Target, an RNA 2',3'-cyclic phosphodiesterase from Burkholderiales: MGQQSTSRLFLALWPDPAVRHELRTWRDAWRWPRGVTPVHTDKLHLTLHFVGGVPTERLPELLDGFSVPFAPFRLDLGKPVLWPHGIAVLEPFAEPPELLALHARLSEALARLGLQPEQRSYRPHVTMARRAGSVAVPENGPPIAWLADRYALVESRDGVYTVLRDYPTS

Starting design, a 74-residue minibinder: MSDETRREFRRALRRYARRFRRAGPARQDELFDEFMLELVDSGDFEPMEAILLTEQAAEDPDLSRLLPRSVRRR

Co-folded model of the target and the binder:
């Protein structure tokens, strides 16, 4: 009996416990009206690329293929923004060149693996809440300093995110 | 984005299209917000992914007619 399954994947900066705590603190300090759905602490992250659904048998190839070199960098998050459709996010104050270079190298890796990269406007962010269409947007800061020395391949399944592999700087 | 992701988005949009057509403008916007939240809440789509797919659908001759007027007015 064949196992026909699909793995839904994305590439992300995955917060360590200290950064995750700071993101949680930021989220919990934001005044959320009734009916808003804050993102669960375990799901807070910064997406690099949406990979989408792939056949599960390709996972060994993809795990290796997404390994790219990058320089570590500092990312300072602290800019709250309300995006369309009630999505409240925290954006960085500036986009480090090293982040943009990592994003570009991963785009090249996606293409080499026969996957279609999203190459339009990359807007790094951490989603803080959904159903937030009427939320008051707080002032900028306090900044969260995220020392990014790794990224991850993450599987999304049934509303749960699981890190399949961690990729440190090389 | 994978072809499977695009097909899933298209399938979901078609399920909502009949409701969009039957509703007045204010209700269309509410239904579209429900559609977007369902995509994100199911865990299948990241918020930016869903937004990008909607922008692409607004430019597609076959899909743009399935969207509410406020989204496809151009």
């Amino acid at each position: 009996m064949g196992q026909q399954s699909t793995s839904r994947l994305f590439l992300a900066l995955w917060p360590d416990p200290a950064v995750r705590h700071e993101l949680r603190t930021w989220r919990d300090a934001w005044r959320w009206p009734r009916g808003v759905t804050p993102v669960h602490t375990d799901k807070l992250h910064l997406t690099l690329h949406f990979v989408g659904g792939v056949p599960t048998e390709r996972l060994p190839e993809l795990l290796d293929g997404f390994s790219v070199p990058f320089a570590p960098f500092r990312l300072d998050l602290g800019k709250p923004v309300l995006w369309p459709h009630g999505i409240a996010v925290l954006e960085p104050f500036a986009e480090p060149p090293e982040l943009l270079a990592l994003h570009a190298r991963l785009s090249e890796a996606l293409a080499r693996l026969g996957l279609q990269p999203e190459q339009r406007s990359y807007r790094p962010h951490v989603t803080m809440a959904r159903r937030a269409g009427s939320v008051a947007v707080p002032e900028n800061g306090p900044p969260i300093a995220w020392l990014a020395d790794r990224y991850a391949l993450v599987e999304s399944r049934d509303g749960v995110y699981t890190v399949l592999r961690d990729y440190p700087t090389s | 984005m994978s072809d499977e992701t695009r097909r899933e988005f298209r399938r979901a949009l078609r399920r909502y299209a009949r409701r969009f057509r039957r509703a007045g403008p204010a209700r269309q916007d509410e239904l579209f917000d429900e559609f977007m939240l369902e995509l994100v809440d199911s865990g299948d789509f990241e918020p930016m992914e869903a937004i990008l797919l909607t922008e692409q659908a607004a430019e597609d001759p076959d899909l743009s007619r399935l969207l509410p007027r406020s989204v496809r007015r151009r």

The binder lies across several of the target's strands and the loops beside them. This surface mixes aromatic and aliphatic side chains (Phe50, Trp83, His85, Ile87, Tyr161) with charged ones (Arg8, Glu118, Arg130, Arg131). All structures and binding outcomes here are computed, and none has been checked by experiment.

Each mutant carries one or more swaps in the binder and is compared with the incumbent, the best design up to that point.

What happens if Glu4 goes to Asp and Glu8 to Leu? Both sit in the binder's first helix, where Glu4 rests against the target's Thr6 and Glu8 forms a salt bridge with its Arg8.

Prediction: Binding is weaker, and the mutant has no reliable modelled pose. Leucine cannot pair with an arginine and aspartate has less reach than glutamate, but the paired swaps leave the cause open.

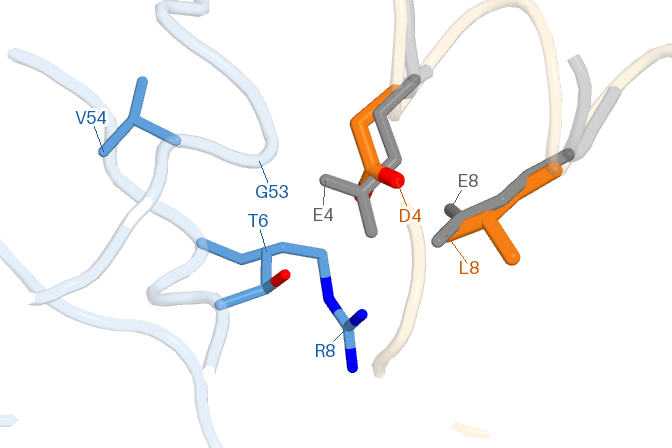
Glu4 to Asp and Glu8 to Leu by the target's Thr6 and Arg8, with old side chains gray, new ones orange and target residues blue. Here and below, any dashes link polar atoms that lie close in one sampled model; the discussion ignores those that don't recur across predictions.

How about Glu49 to Asn? In the binder's third helix, Glu49 lies against the target's Phe50.

Prediction: Affinity falls, and again the binder cannot be placed with confidence. Asparagine is shorter and uncharged, and either difference could matter.

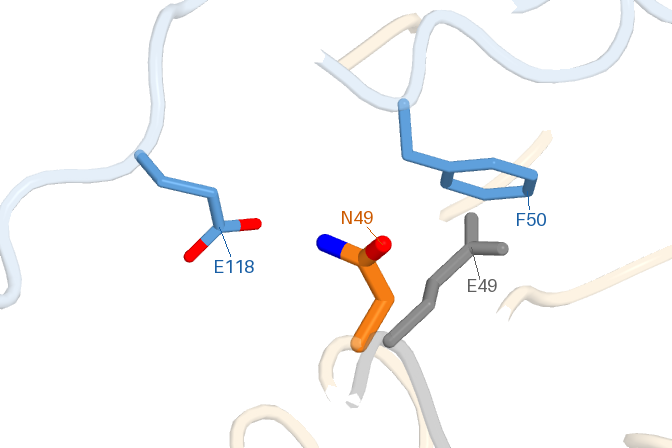
Glu49 to Asn, with the target's Phe50 and Glu118.

What does Leu37 to Glu do? This second-helix leucine leans on the target's Arg131.

Prediction: Affinity rises sharply, and the mutant becomes the incumbent. Glu37 still lies along Arg131 but also forms salt bridges with it and with Arg130. The likely advantage is that glutamate can meet both parts of an arginine, the carbon stem and the charged tip. Elsewhere, the binder's Glu46 trades a hydrogen bond to the target's His45 for one to Ser156.

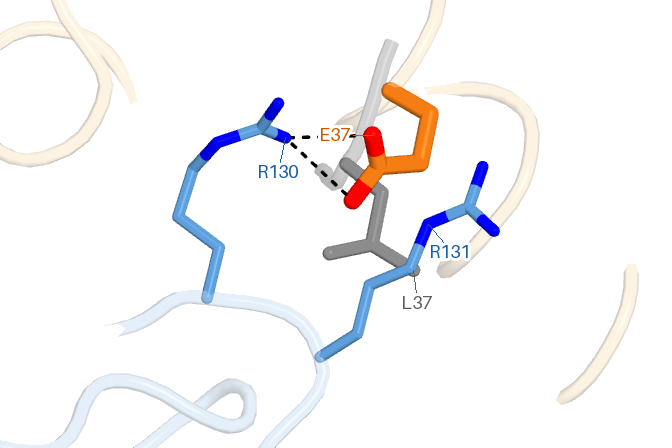
Leu37 to Glu beside the target's Arg130 and Arg131.

What follows from Met48 to Gly? From the third helix, the methionine touches the target's Phe50, Trp83, Ile87 and His125.

Prediction: Binding is improved, so Gly48 joins Glu37 in the incumbent. Glycine only grazes Phe50, while further along the helix Glu55 gains a salt bridge to the target's Arg123. Giving up hydrophobic contact usually costs something, and glycine is a poor helix former. Perhaps the methionine crowds this spot, and removing it lets the helix settle.

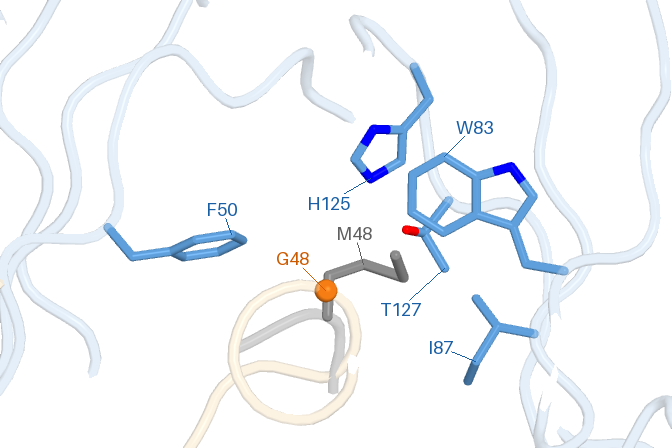
Met48 to Gly among the target's Phe50, Trp83, Ile87, His125 and Thr127.

And Asp41 to Tyr? One helical turn from Glu37, Asp41 also forms salt bridges with the target's Arg130 and Arg131.

Prediction: This is a far poorer predicted binder. The tyrosine finds no lasting partner, and the binder's Met36 loses touch with the target's His85. An aromatic ring can stack on arginine, but here it apparently cannot stand in for a negative charge.

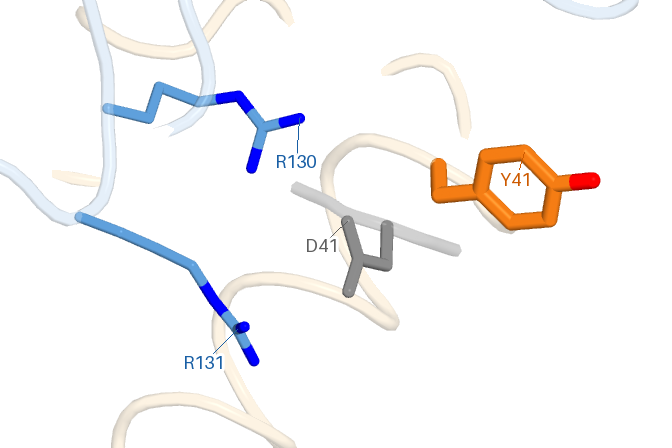
Asp41 to Tyr, with the target's Arg130 and Arg131.

Where does Gly43 to Val lead? In the loop between the second and third helices, this glycine hydrogen-bonds through its backbone to the target's Arg8.

Prediction: Binding is greatly reduced. Val43 keeps that bond, but the binder shifts, and neighboring Asp44 loses its own backbone bond to Arg8. Glycine allows backbone angles that branched valine resists, so the swap probably distorts the loop.

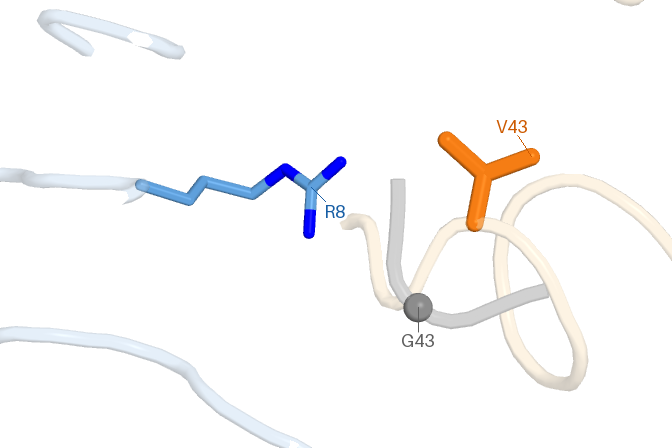
Gly43 to Val near the target's Arg8.

What about Arg74 to Tyr? The binder's C-terminal residue sits close to the target's Arg120, positive charge beside positive charge.

Prediction: Binding is essentially unchanged, and the incumbent keeps Arg74. The tyrosine makes no stable contact, and the binder's Arg73 now approaches Arg120 instead. One repulsion may simply replace another.

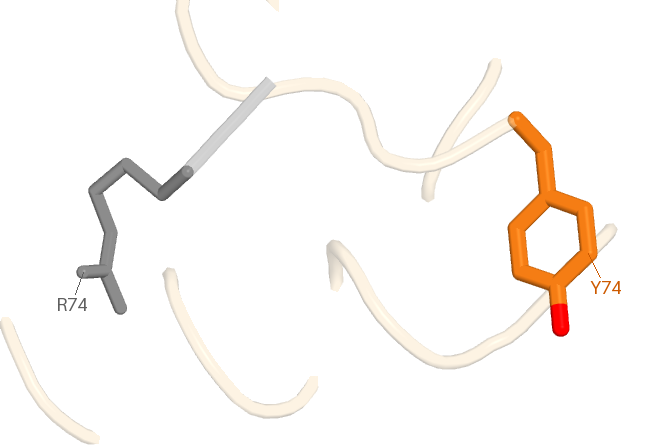
Arg74 to Tyr, with the old binder laid onto the new pose and no target residue near enough to draw.

How does Gly48 to Ile fare? The incumbent's glycine only just reaches the target's Phe50.

Prediction: Affinity falls steeply. Isoleucine presses against the target's Phe50, Trp83 and Ile87, yet the salt bridge from the binder's Glu55 to Arg123 disappears. That bridge is absent with methionine too, which suggests that bulk at position 48 keeps the helix from its better placement. More contact at one position need not make a better interface.

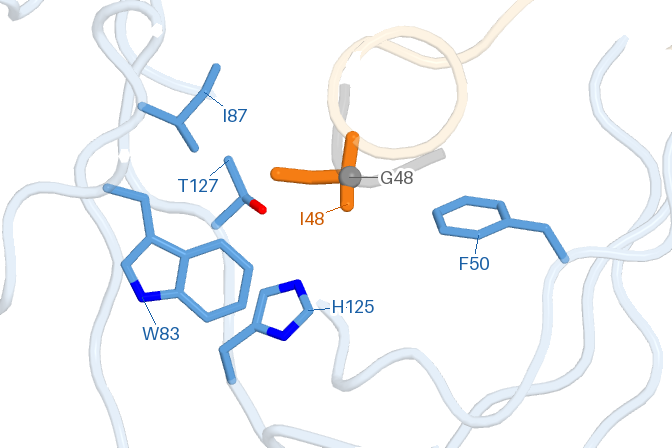
Gly48 to Ile, with the target's Phe50, Trp83, Ile87, His125 and Thr127.

What comes of Glu37 to Ala? The glutamate pairs with the target's Arg130 and Arg131 and lies along the latter.

Prediction: Binding is much weaker. Alanine touches both arginines but offers them no charge, and the binder's Glu46 loses its bond to the target's Ser156. Since leucine and alanine both trail glutamate, charge seems to count for more than size here.

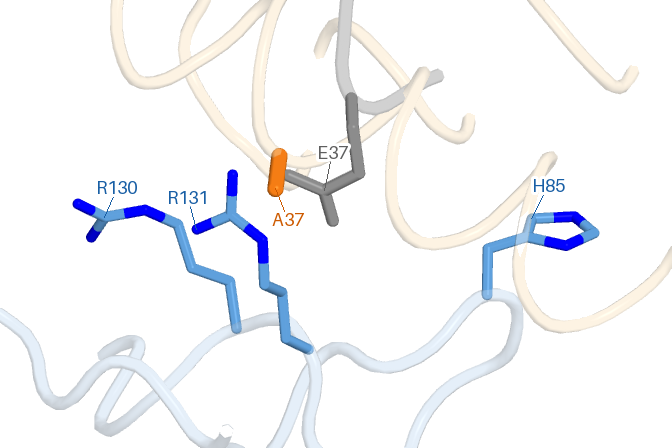
Glu37 to Ala, with the target's His85, Arg130 and Arg131.

What is the effect of Glu49 to Leu? In the incumbent, Glu49 both rests on the target's Phe50 and forms a salt bridge with its Arg8.

Prediction: Affinity drops a long way. Leucine keeps the Phe50 contact, but the bridge is gone, the binder moves, and its Glu46 stops hydrogen-bonding to the target's Ser156 and Tyr161. Leucine and asparagine both lack the negative charge, which is plausibly what this position needs.

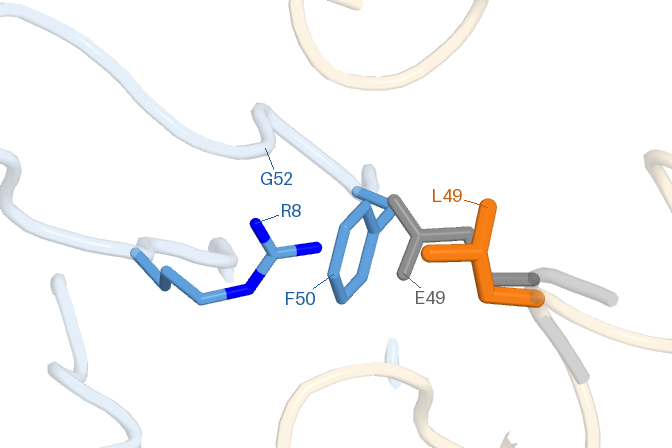
Glu49 to Leu near the target's Arg8, Phe50 and Gly52.

What if Glu46 goes to Ser and Pro47 to Leu? Loop residue Glu46 lies against the target's Phe10, Phe50 and Tyr161 and hydrogen-bonds to Ser156 and Tyr161. Pro47 begins the third helix and touches the target's Arg130.

Prediction: The mutant is a poorer predicted binder. Ser46 no longer reaches Phe50 and bonds to Ser156 through its backbone, while Leu47 adds contacts with Ile87 and Tyr161. The pose changes, and the binder's N-terminus loses hydrogen bonds to the target's Val51, Gly53 and Gln116. Either swap could be responsible.

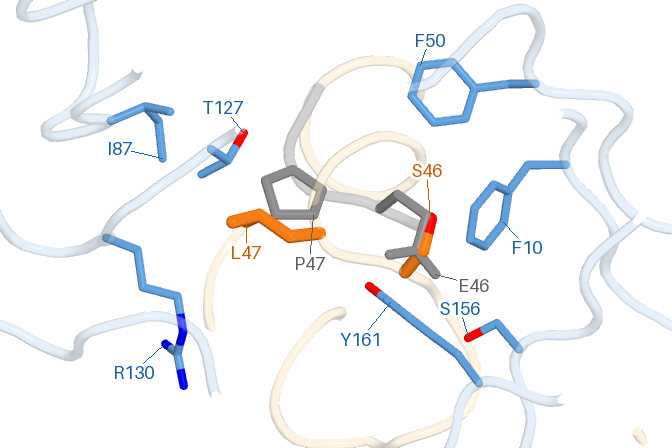
Glu46 to Ser and Pro47 to Leu, with the target's Phe10, Phe50, Ile87, Arg130, Ser156 and Tyr161.

What does Pro47 to Met do on its own? The proline's partner is the target's Arg130.

Prediction: Binding is reduced. Methionine keeps that contact and reaches the target's Ile87, but the binder's Glu46 comes away from Ser156 and Tyr161. Proline's rigid ring suits the start of a helix and may hold its neighbor in place.

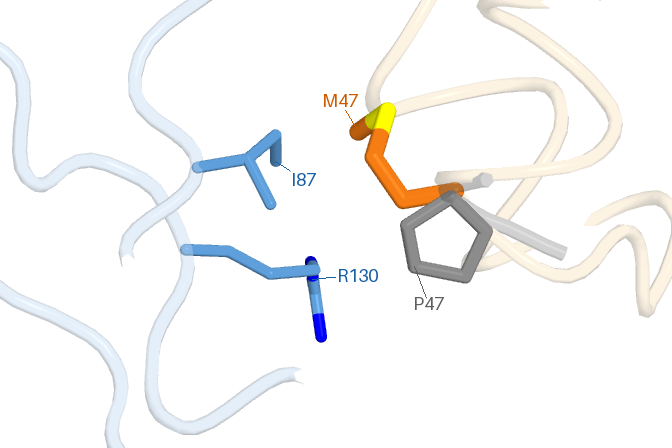
Pro47 to Met beside the target's Ile87 and Arg130.

How do Glu8 to Lys and Gln56 to Glu work together? In the incumbent, Glu8 only brushes the target's Arg8, and Gln56, in the third helix, hydrogen-bonds to the target's Glu118.

Prediction: Binding is stronger, and both swaps pass into the incumbent. Lys8 has no consistent target contact, and Glu56 just skims Glu118 and Gln119, so their own contacts do not explain the gain. Elsewhere, the binder's Met1 and Glu37 gain hydrogen bonds to the backbone of the target's Leu115 and Arg131, respectively. Neither swap can be credited alone.

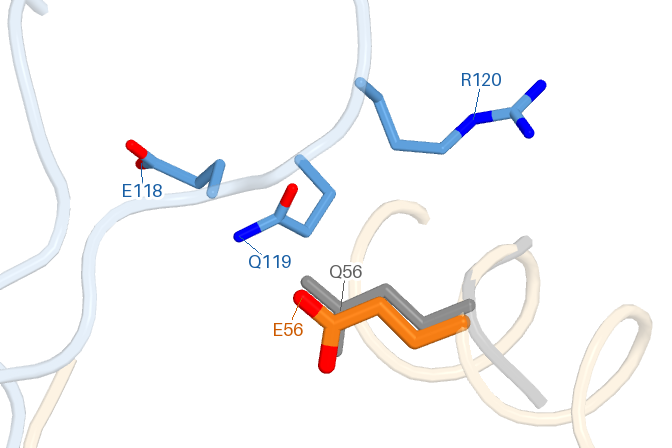
Gln56 to Glu, with the target's Glu118, Gln119 and Arg120.

Does Glu37 to Asp make a difference? The glutamate now combines its salt bridges to the target's Arg130 and Arg131 with that bond to the Arg131 backbone.

Prediction: Affinity holds about level, and Glu37 stays. Aspartate keeps the salt bridges despite its shorter reach, supporting the idea that charge is what matters here.

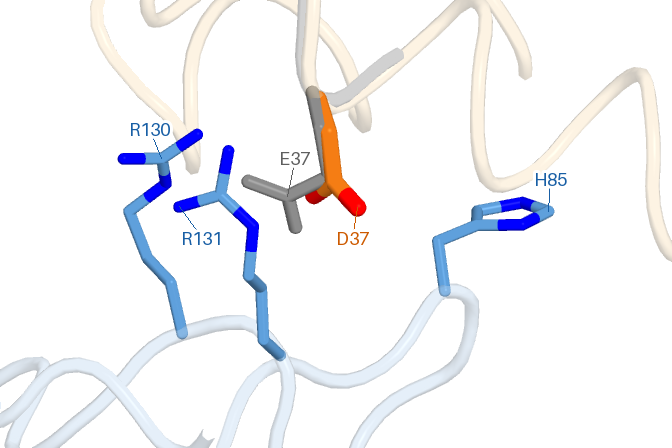
Glu37 to Asp, with the target's His85, Arg130 and Arg131.

What happens with Glu49 to Arg and Glu59 to Asp? These third-helix glutamates form salt bridges with the target's Arg8 and Arg120, respectively, and Glu49 also touches Phe50.

Prediction: Binding is far weaker, and no trustworthy pose emerges. A positive charge facing Arg8 is a likely cause, in line with the other swaps at position 49, though the shorter Asp59 may contribute.

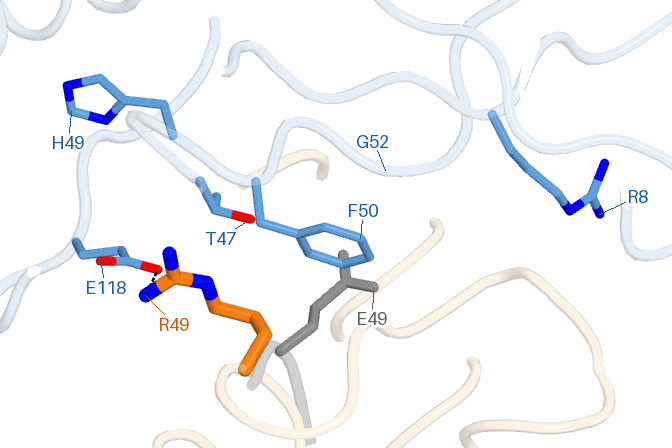
Glu49 to Arg near the target's Arg8, Phe50 and Glu118.

What about Met36 to Phe with Val71 to Met? Met36, in the second helix, rests on the target's His85, which Val71 in the tail scarcely reaches.

Prediction: Binding is much the same, so the incumbent stands. Both new side chains lie against His85, and Phe36 also reaches the target's Ile87. The binder's Glu37 loses its bond to the Arg131 backbone, however, so gains and losses may cancel.

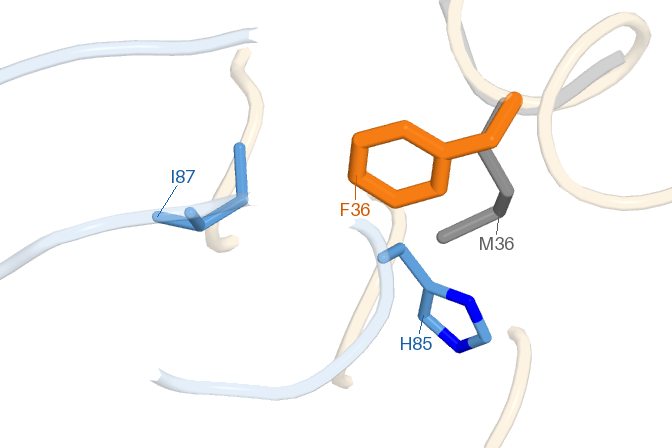
Met36 to Phe beside the target's His85 and Ile87.

The best design overall carries Glu8 to Lys, Leu37 to Glu, Met48 to Gly and Gln56 to Glu. It is a far better predicted binder than the start, with a confidently modelled interface.

Final design: MSDETRRKFRRALRRYARRFRRAGPARQDELFDEFMEELVDSGDFEPGEAILLTEEAAEDPDLSRLLPRSVRRR

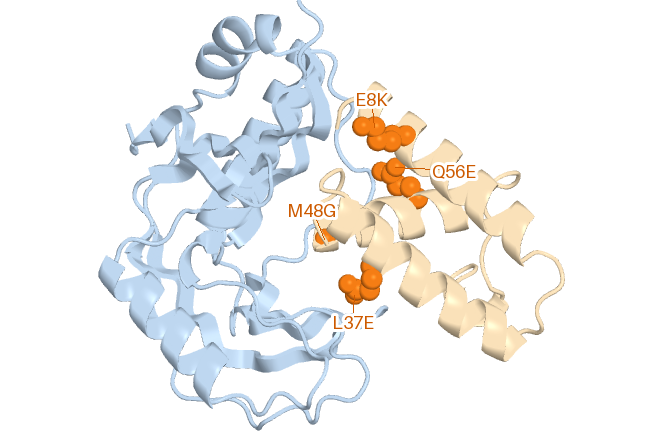
The final complex, with the target pale blue, the binder pale orange and side chains that differ from the start as orange spheres.

Above all, the predictions favor acidic side chains facing this target's arginines. That means Glu or Asp at binder position 37 and Asp at 41 for the target's Arg130 and Arg131, and Glu at 49 for its Arg8. In the final model, the binder's Glu55 and Glu59 continue the pattern at Arg120, with Glu55 also reaching Arg123, though neither is tested alone.

They also favor keeping the binder's connecting loop and the start of its third helix compact: Gly43 for the turn, Pro47 to open the helix, and Gly48 opposite the target's Phe50. Among these sits Glu46, whose bond to the target's Ser156 is lost in several weaker predicted binders.

What to avoid, by these predictions, is removing the negative charge at binder positions 37, 41 or 49, or adding bulk at 43, 47 or 48, even where it creates new contacts. Larger side chains around the target's His85 and a tyrosine at the binder's C-terminus are tolerated but bring no predicted gain.